Biochemist: The target is the bacterial protein-export chaperone SecB.

Target sequence: MKIKLLDYRVVDLRLQASEQDSHMEMASNDLSLEVGQFYPDDEKNIFGIGFKVSFGQEGFNVKAEMRFFFEIDSVITEDFKNGPFPAINAPAIAFPYLRSFLSILTMQAGYAPVMIPSVNFVEFAKRAVKNETSNK

Starting minibinder: SMRLSEKEFQEALQITRDFLSRQGLGKEYEKVVKSLNDDELNEFAMIMGTLVRVHEEQGYIADILNVFEGFAN

A model of the two together, with the target as the first chain:
């Protein structure tokens, strides 16, 4: 199977300065990451993934959503949607772009550049399955 | 469903081994492959082979080593 990154966009972004000196405590690097999948109805061989990221640093916080679209060389099936390509391969291809964007964003906004840590998407996908069964 | 033919499977393993050997991870590759059952090895070949092809043929940067570590522990 061949997979191609077509396009990506930041679709939501908020950078907010902390106005309180009490935020001068070294708040933990509290990174929240959600990965979603979506399948446009009018394209049979295109799928997308989205990262929703949220984190805080001393003096500011960031929320961002970045979406990536991929093309494959066959029709997307239910087996594909439940397989490893949207859950592991696509996030692993896309994540370096998210990391780079956040580093550039924070540096250009006048803060210390933020380098988000690597994610083990094999492990991440296993946790998502467990959470679904746990939630019903 | 989404299974590799024998030819695709061997090609995917070969390009994955070659890539990891160039990264100094040839021994780690052999250990991981030896530890996987047939279904897991087919999944490993699909995932890793596609990532390596994207990187080498299309020039995209991908977190290939982090995905590989997910199979290694």

Structural biologist: All structures and binding changes here are computed predictions, not observations.

Biochemist: The first step is L51H. Leu51, in the binder's third helix, rests against target Asn89 and Ile93. Is the substitution tolerated without loss of affinity?

Structural biologist: No, predicted affinity falls sharply, and the variant cannot be placed reliably. A polar ring probably suits the greasy Ile93 surface poorly. The starting design remains our reference.

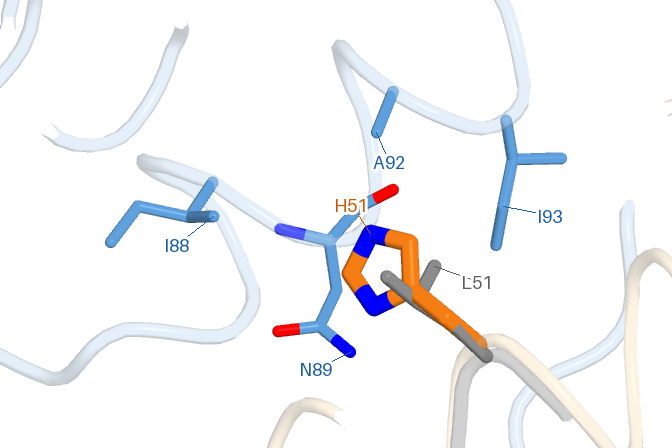
L51H overlaid on the earlier pose, with the old side chain gray, the new one orange, and target residues, including Asn89 and Ile93, blue. Here and below, any dashes link polar atoms that lie close in one sampled model; the description keeps to bonds found in a majority of the models.

Biochemist: Binder Met2 touches target Met1 and Phe85, while binder Ile47 meets target Pro84 and Ile88 and makes a backbone hydrogen bond to Asn89. Does M2H/I47F lose affinity?

Structural biologist: Yes, heavily in the prediction, with no dependable complex. Either ring might disrupt this hydrophobic patch, so I cannot blame just one.

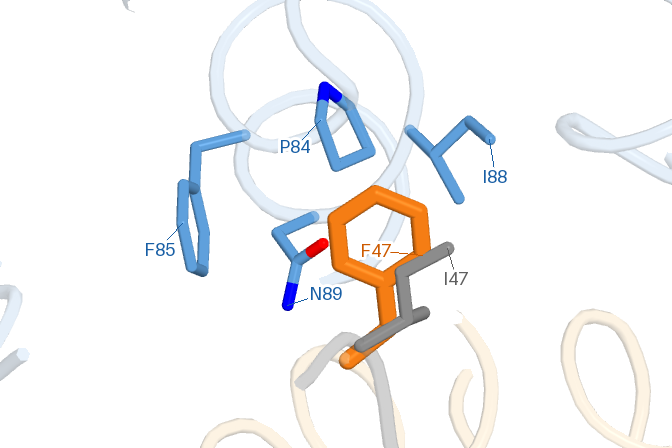
I47F overlaid on the earlier pose, near target Pro84, Phe85, Ile88 and Asn89.

Biochemist: Thr50, in the binder's third helix, lies against target Ile3 and Phe85. Does binding get worse or better with T50L?

Structural biologist: Much worse, the prediction says, and the binding arrangement is uncertain. The neighbors are hydrophobic, but leucine may be too large for the space.

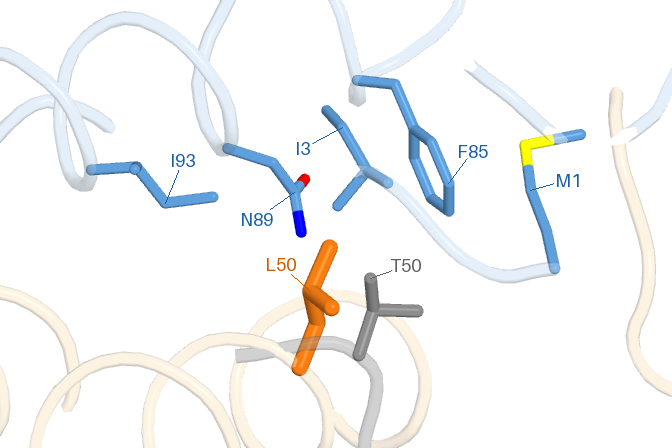
T50L amid target Met1, Ile3, Phe85, Asn89 and Ile93.

Biochemist: Binder Ser1 grazes target Asp79. The binder's loop residue Tyr60 leans on target Leu5 and hydrogen-bonds to its backbone. Is S1D/Y60K expected to enhance or reduce affinity?

Structural biologist: It is expected to reduce it greatly, with no trustworthy placement. Aspartate might repel target Asp79, or lysine might clash electrostatically with target Lys4.

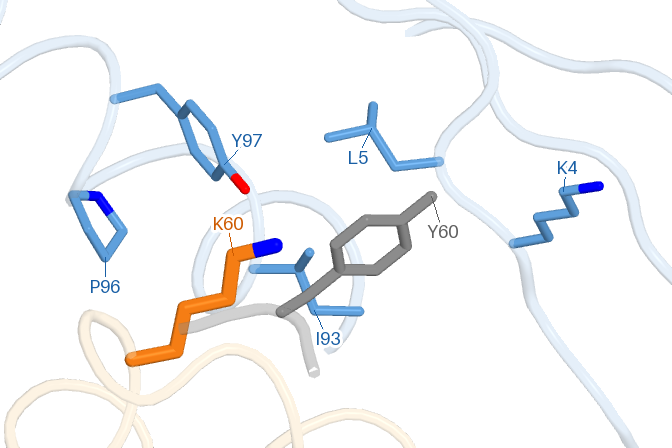
Y60K overlaid on the earlier pose, near target Lys4, Leu5 and Tyr97.

Biochemist: Glu69, in the binder's fourth helix, just reaches target Asn120. Is E69Q tolerated?

Structural biologist: Yes, predicted affinity is about unchanged. Glutamine makes no lasting target contact, so the charge seems dispensable. We keep the reference.

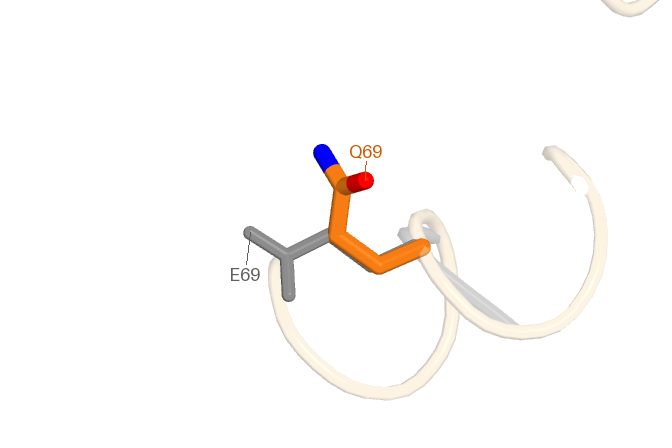
E69Q, with no target residue close enough to draw.

Biochemist: Ile61, in a binder loop, brushes target Ile93 and Pro96. Does I61S lose affinity?

Structural biologist: No, modelled affinity is preserved. Serine brushes the same residues, suggesting that bulk contributes little here. The reference stays.

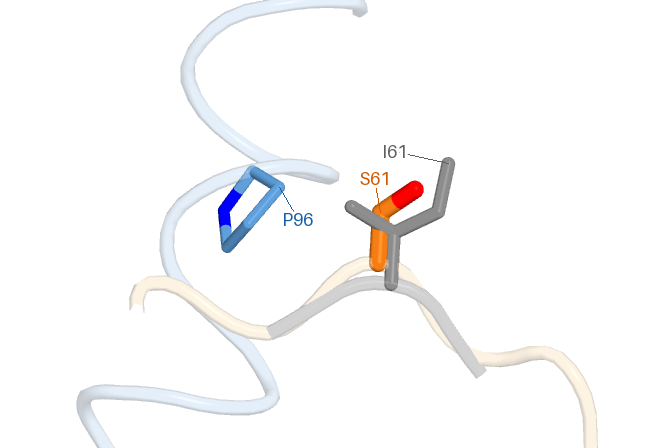
I61S beside target Pro96.

Biochemist: Y60W/G70S replaces the binder tyrosine on target Leu5 and a fourth-helix glycine that skims target Asn120 and Val122. Is binding worse or better?

Structural biologist: Worse, by prediction, and the complex is poorly defined. Both side chains grow, so either could crowd the target.

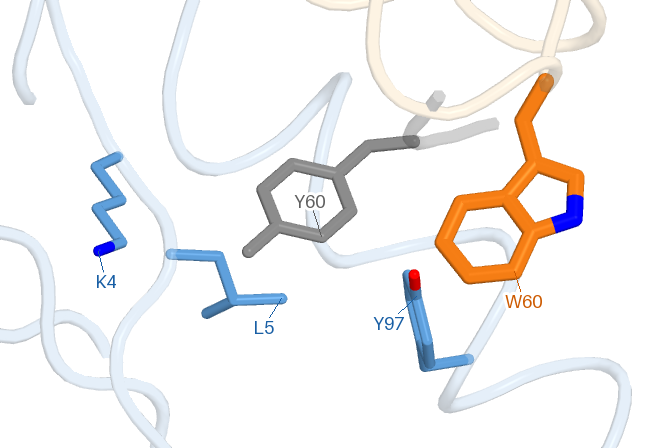
Y60W overlaid on the earlier pose, near target Lys4, Leu5 and Tyr97.

Biochemist: In the binder loop, Ile61 lightly contacts target Ile93 and Pro96, and Ala62 sits on Ile93. Should I61M/A62P enhance or reduce affinity?

Structural biologist: It is expected to enhance it, and this becomes the reference. Binder Pro62 still sits on Ile93 and Met61 grazes Pro96, though binder Asp63 loses its Pro96 contact. Proline may stiffen the loop in a useful shape, but this step cannot separate the substitutions.

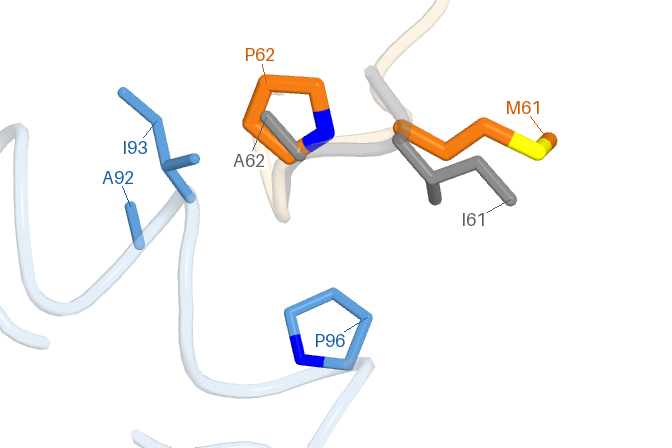
I61M/A62P near target Ala92, Ile93 and Pro96.

Biochemist: Binder Leu51 now nestles against target Asn89, Ala92 and Ile93. Is L51V tolerated?

Structural biologist: No, the computed loss is large, and no reliable arrangement emerges. Valine is hydrophobic but shorter and less comfortable in a helix. Together with histidine, it suggests that leucine's shape matters.

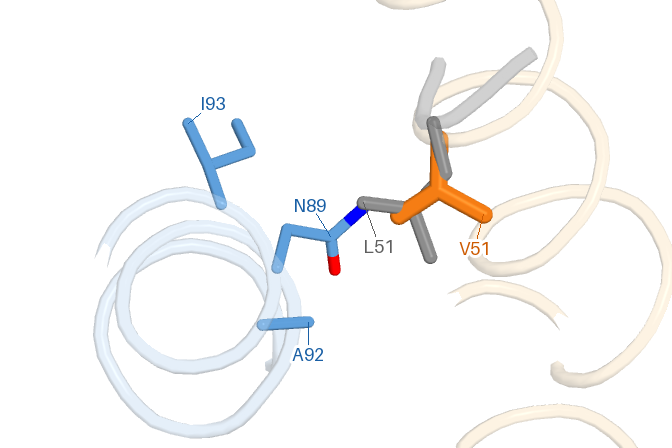
L51V facing target Asn89, Ala92 and Ile93.

Biochemist: Binder Ile47 lies on target Pro84 and Ile88, and binder Met61 skims Pro96. Does I47K/M61R lose affinity?

Structural biologist: Yes, predicted affinity drops steeply and the placement is doubtful. I suspect the charged lysine on a hydrophobic patch, since position 61 accepts serine, but arginine could contribute.

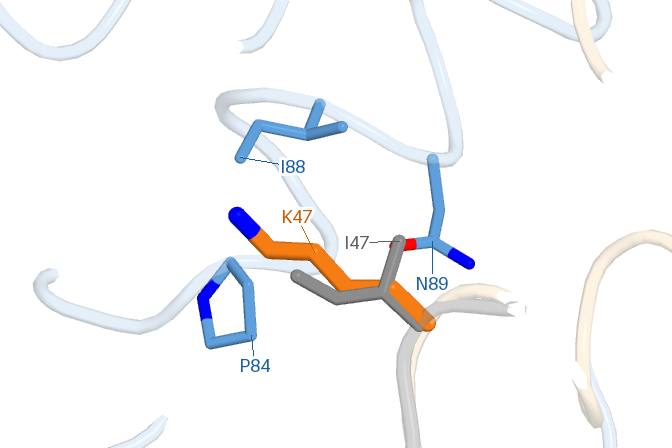
I47K overlaid on the earlier pose, near target Pro84, Ile88 and Asn89.

Biochemist: Binder Pro62 rests on target Ile93. Does P62S make binding worse or better?

Structural biologist: Worse, in the prediction. Serine still meets Ile93 and binder Tyr60 gains contact with target Lys4, but binder Leu51 leaves target Ala92. With Met61 unchanged, this supports a contribution from proline, perhaps its rigidity or its nonpolar ring.

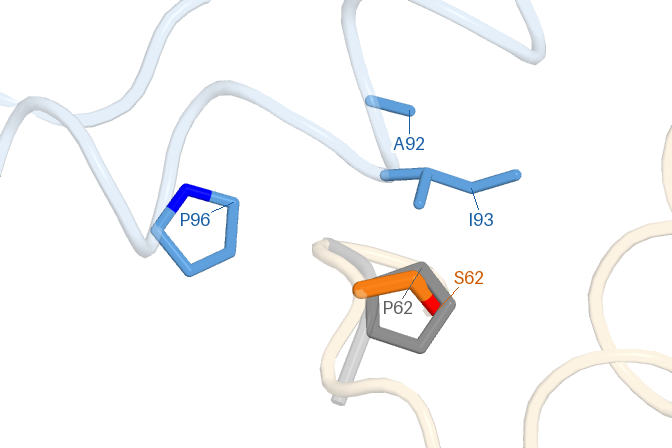
P62S beside target Ala92, Ile93 and Pro96.

Biochemist: Val54, in the binder's third helix, also touches target Ile93. Is V54N enhancing or reducing?

Structural biologist: It is expected to be neither, so the reference stays. Asparagine keeps the Ile93 contact and hydrogen-bonds to the backbone of target Ile3. Binder Tyr60 gains target Lys4 and Ile93, while binder Leu51 loses Ala92 and Ile93. These changes may cancel.

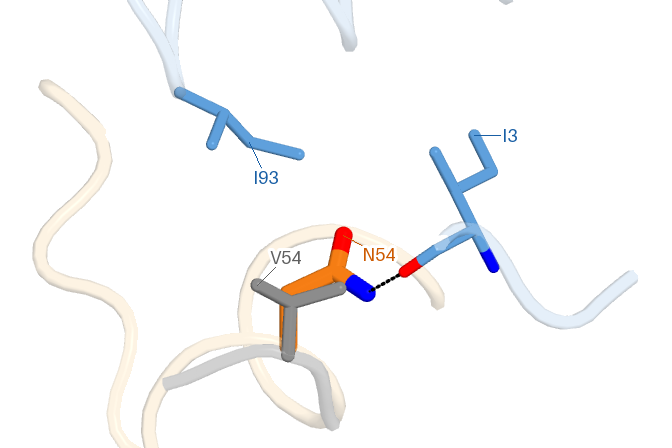
V54N with target Ile3 and Ile93.

Biochemist: The binder's loop residue Asp63 shares a backbone-to-backbone hydrogen bond with target Ala92. Is D63T tolerated?

Structural biologist: No, predicted affinity is far lower, with no convincing complex. Branched threonine may distort the loop. It also removes the negative charge near target Arg99, the aspartate's salt-bridge partner in the starting design.

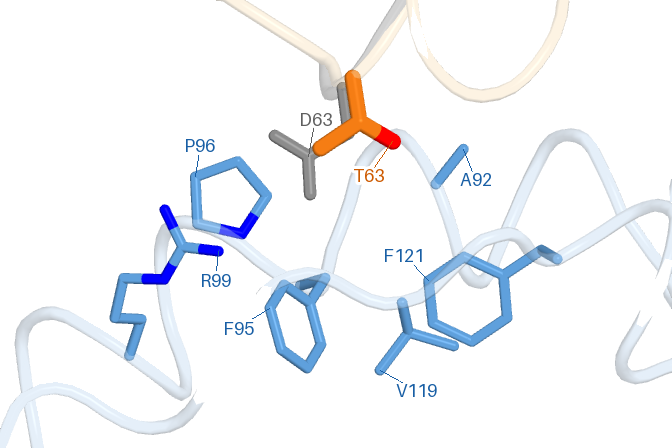
D63T near target Ala92, Phe95, Pro96 and Arg99.

Biochemist: Val67, in the binder's fourth helix, presses on target Ile88. Does V67A lose affinity?

Structural biologist: No, computed affinity holds, and we keep the reference. Alanine only skims target Asn120 and Val122. Binder Leu51 loses target Ala92 and Ile93, and Asp63 loses its Ala92 bond. New contacts may compensate: binder Tyr60 with Ile93, Pro62 with Ala92, and Asn66 through a backbone hydrogen bond to Asn120.

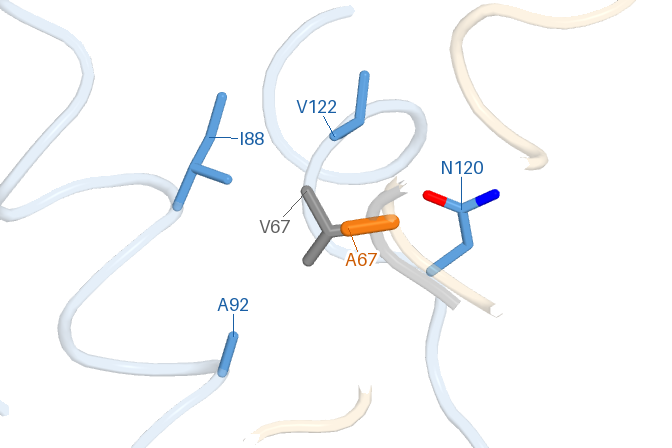
V67A near target Ile88, Ala92, Asn120 and Val122.

Biochemist: Y60F removes the hydroxyl from the binder tyrosine that touches target Leu5 and bonds to its backbone. Is binding worse or better?

Structural biologist: Neither, by prediction, so the reference stands. Phenylalanine lies against target Ile93 and Tyr97 instead, and binder Asp63 regains target Pro96. The Leu5 interaction appears replaceable.

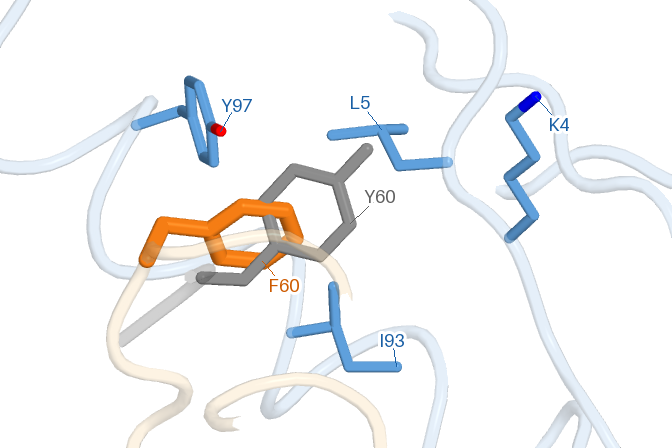
Y60F among target Lys4, Leu5, Ile93 and Tyr97.

Biochemist: Y60E puts an acid in place of that same tyrosine on target Leu5. Do you expect enhancement or reduction?

Structural biologist: A large enhancement is expected, making this the reference. Glutamate contacts target Ile93 and Tyr97 and hydrogen-bonds to Tyr97. Binder Asn66 also switches its hydrogen bond from target Ser118 to the Val119 backbone. Phenylalanine reaches the same neighbors without benefit, so the Tyr97 bond or the negative charge probably makes the difference.

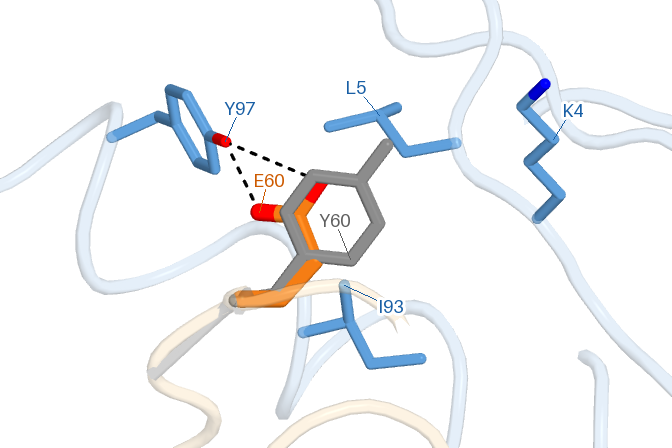
Y60E among target Lys4, Leu5, Ile93 and Tyr97.

Biochemist: Leu36, in a binder loop, has no persistent target contact. Is L36K tolerated?

Structural biologist: Yes, and predicted affinity even improves, so it joins the reference. Lysine makes no lasting contact either. Binder Asp63 gains contact with target Pro96 and a salt bridge to Arg99, while binder Asn66 loses its Val119 bond. Any effect is presumably indirect, and the contacts do not show how it arises.

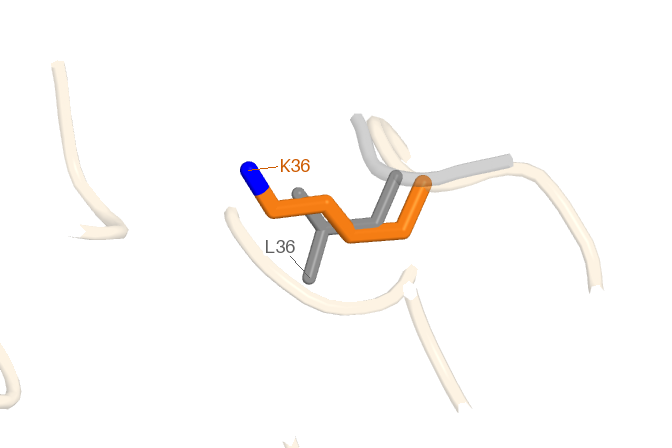
L36K, with no target residue near enough to draw.

Biochemist: Binder Ile47 rests on target Pro84 and Ile88, with its backbone bond to Asn89, and binder Val54 meets Ile93. Does I47L/V54A lose affinity?

Structural biologist: Yes, the predicted loss is large. Leucine keeps Pro84 and the bond, but trades Ile88 for packing against target Phe85 and Asn89. Alanine hardly reaches Ile93. Binder Glu60 picks up Ile93, while binder Gln58 and Asp63 lose target Lys4 and Pro96, respectively. Either substitution could loosen the fit.

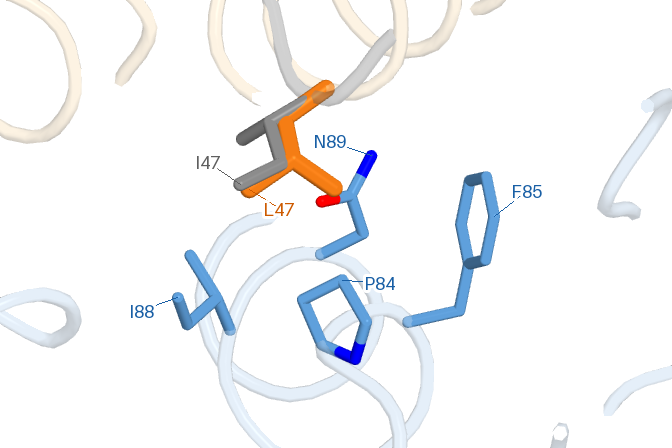
I47L near target Pro84, Phe85, Ile88 and Asn89.

Biochemist: Binder Arg3 has no stable target contact, and binder Gly70 grazes target Asn120, Val122 and Glu123. Does R3K/G70S bind worse or better?

Structural biologist: Worse, in the prediction. Lysine stays clear of the target, while serine hydrogen-bonds to Asn120 and touches Val122. Binder Glu60 gains target Ile93 and Asn66 bonds to Val119 again, but binder Leu51 loses Ala92, and Asp63 loses both Ala92 and Pro96. Serine may nudge the binder out of position, though it never appears alone.

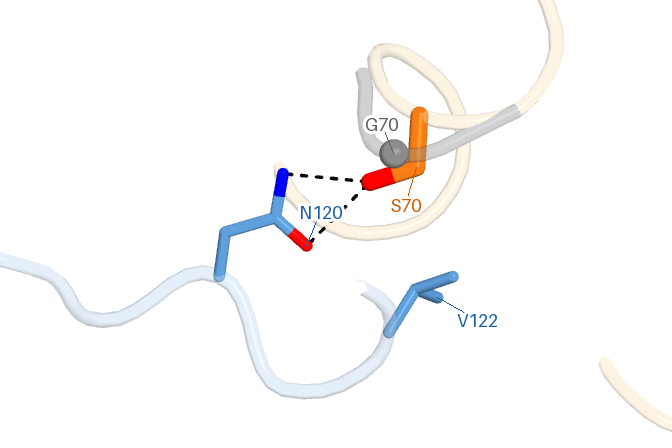
G70S beside target Asn120 and Val122.

Biochemist: Which design is best overall?

Structural biologist: The one carrying L36K/Y60E/I61M/A62P, predicted to bind far better than the start, with a confidently modelled interface.

Its sequence: SMRLSEKEFQEALQITRDFLSRQGLGKEYEKVVKSKNDDELNEFAMIMGTLVRVHEEQGEMPDILNVFEGFAN

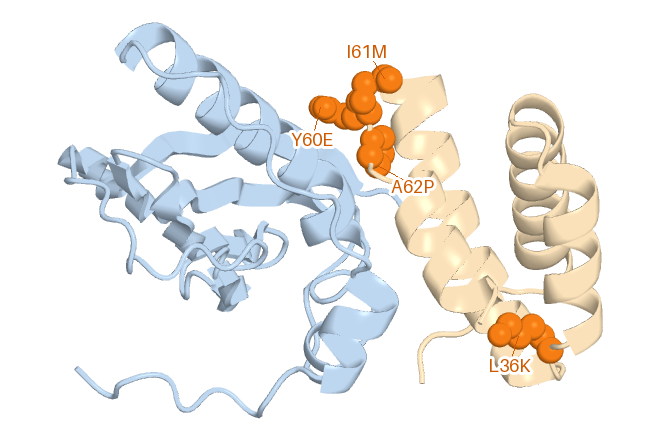
The whole final complex, with the target pale blue, the binder pale orange, and side chains that differ from the start as orange spheres.

Biochemist: What does this target want from a binder?

Structural biologist: The predictions favor closely fitted, mostly nonpolar side chains along the binder's third helix. Ile47 covers target Pro84 and Ile88, Thr50 meets Phe85, Leu51 lies on Asn89, Ala92 and Ile93, and Val54 adds to the Ile93 contact. Binder Met2 and Met46 also cover target Phe85, and Phe71 meets Val122.

In the binder's loop, the predictions favor glutamate at 60 to bond with target Tyr97, proline at 62 against Ile93, and aspartate at 63 near Arg99. Away from the interface, they prefer lysine to leucine at 36. Binder positions 61, 67 and 69 allow some variation, and 54 accepts asparagine.

They argue against leucine at 50, histidine or valine at 51, serine at 62 and threonine at 63. Replacing Ile47 or Gly70 also looks risky, though that evidence comes only from paired substitutions.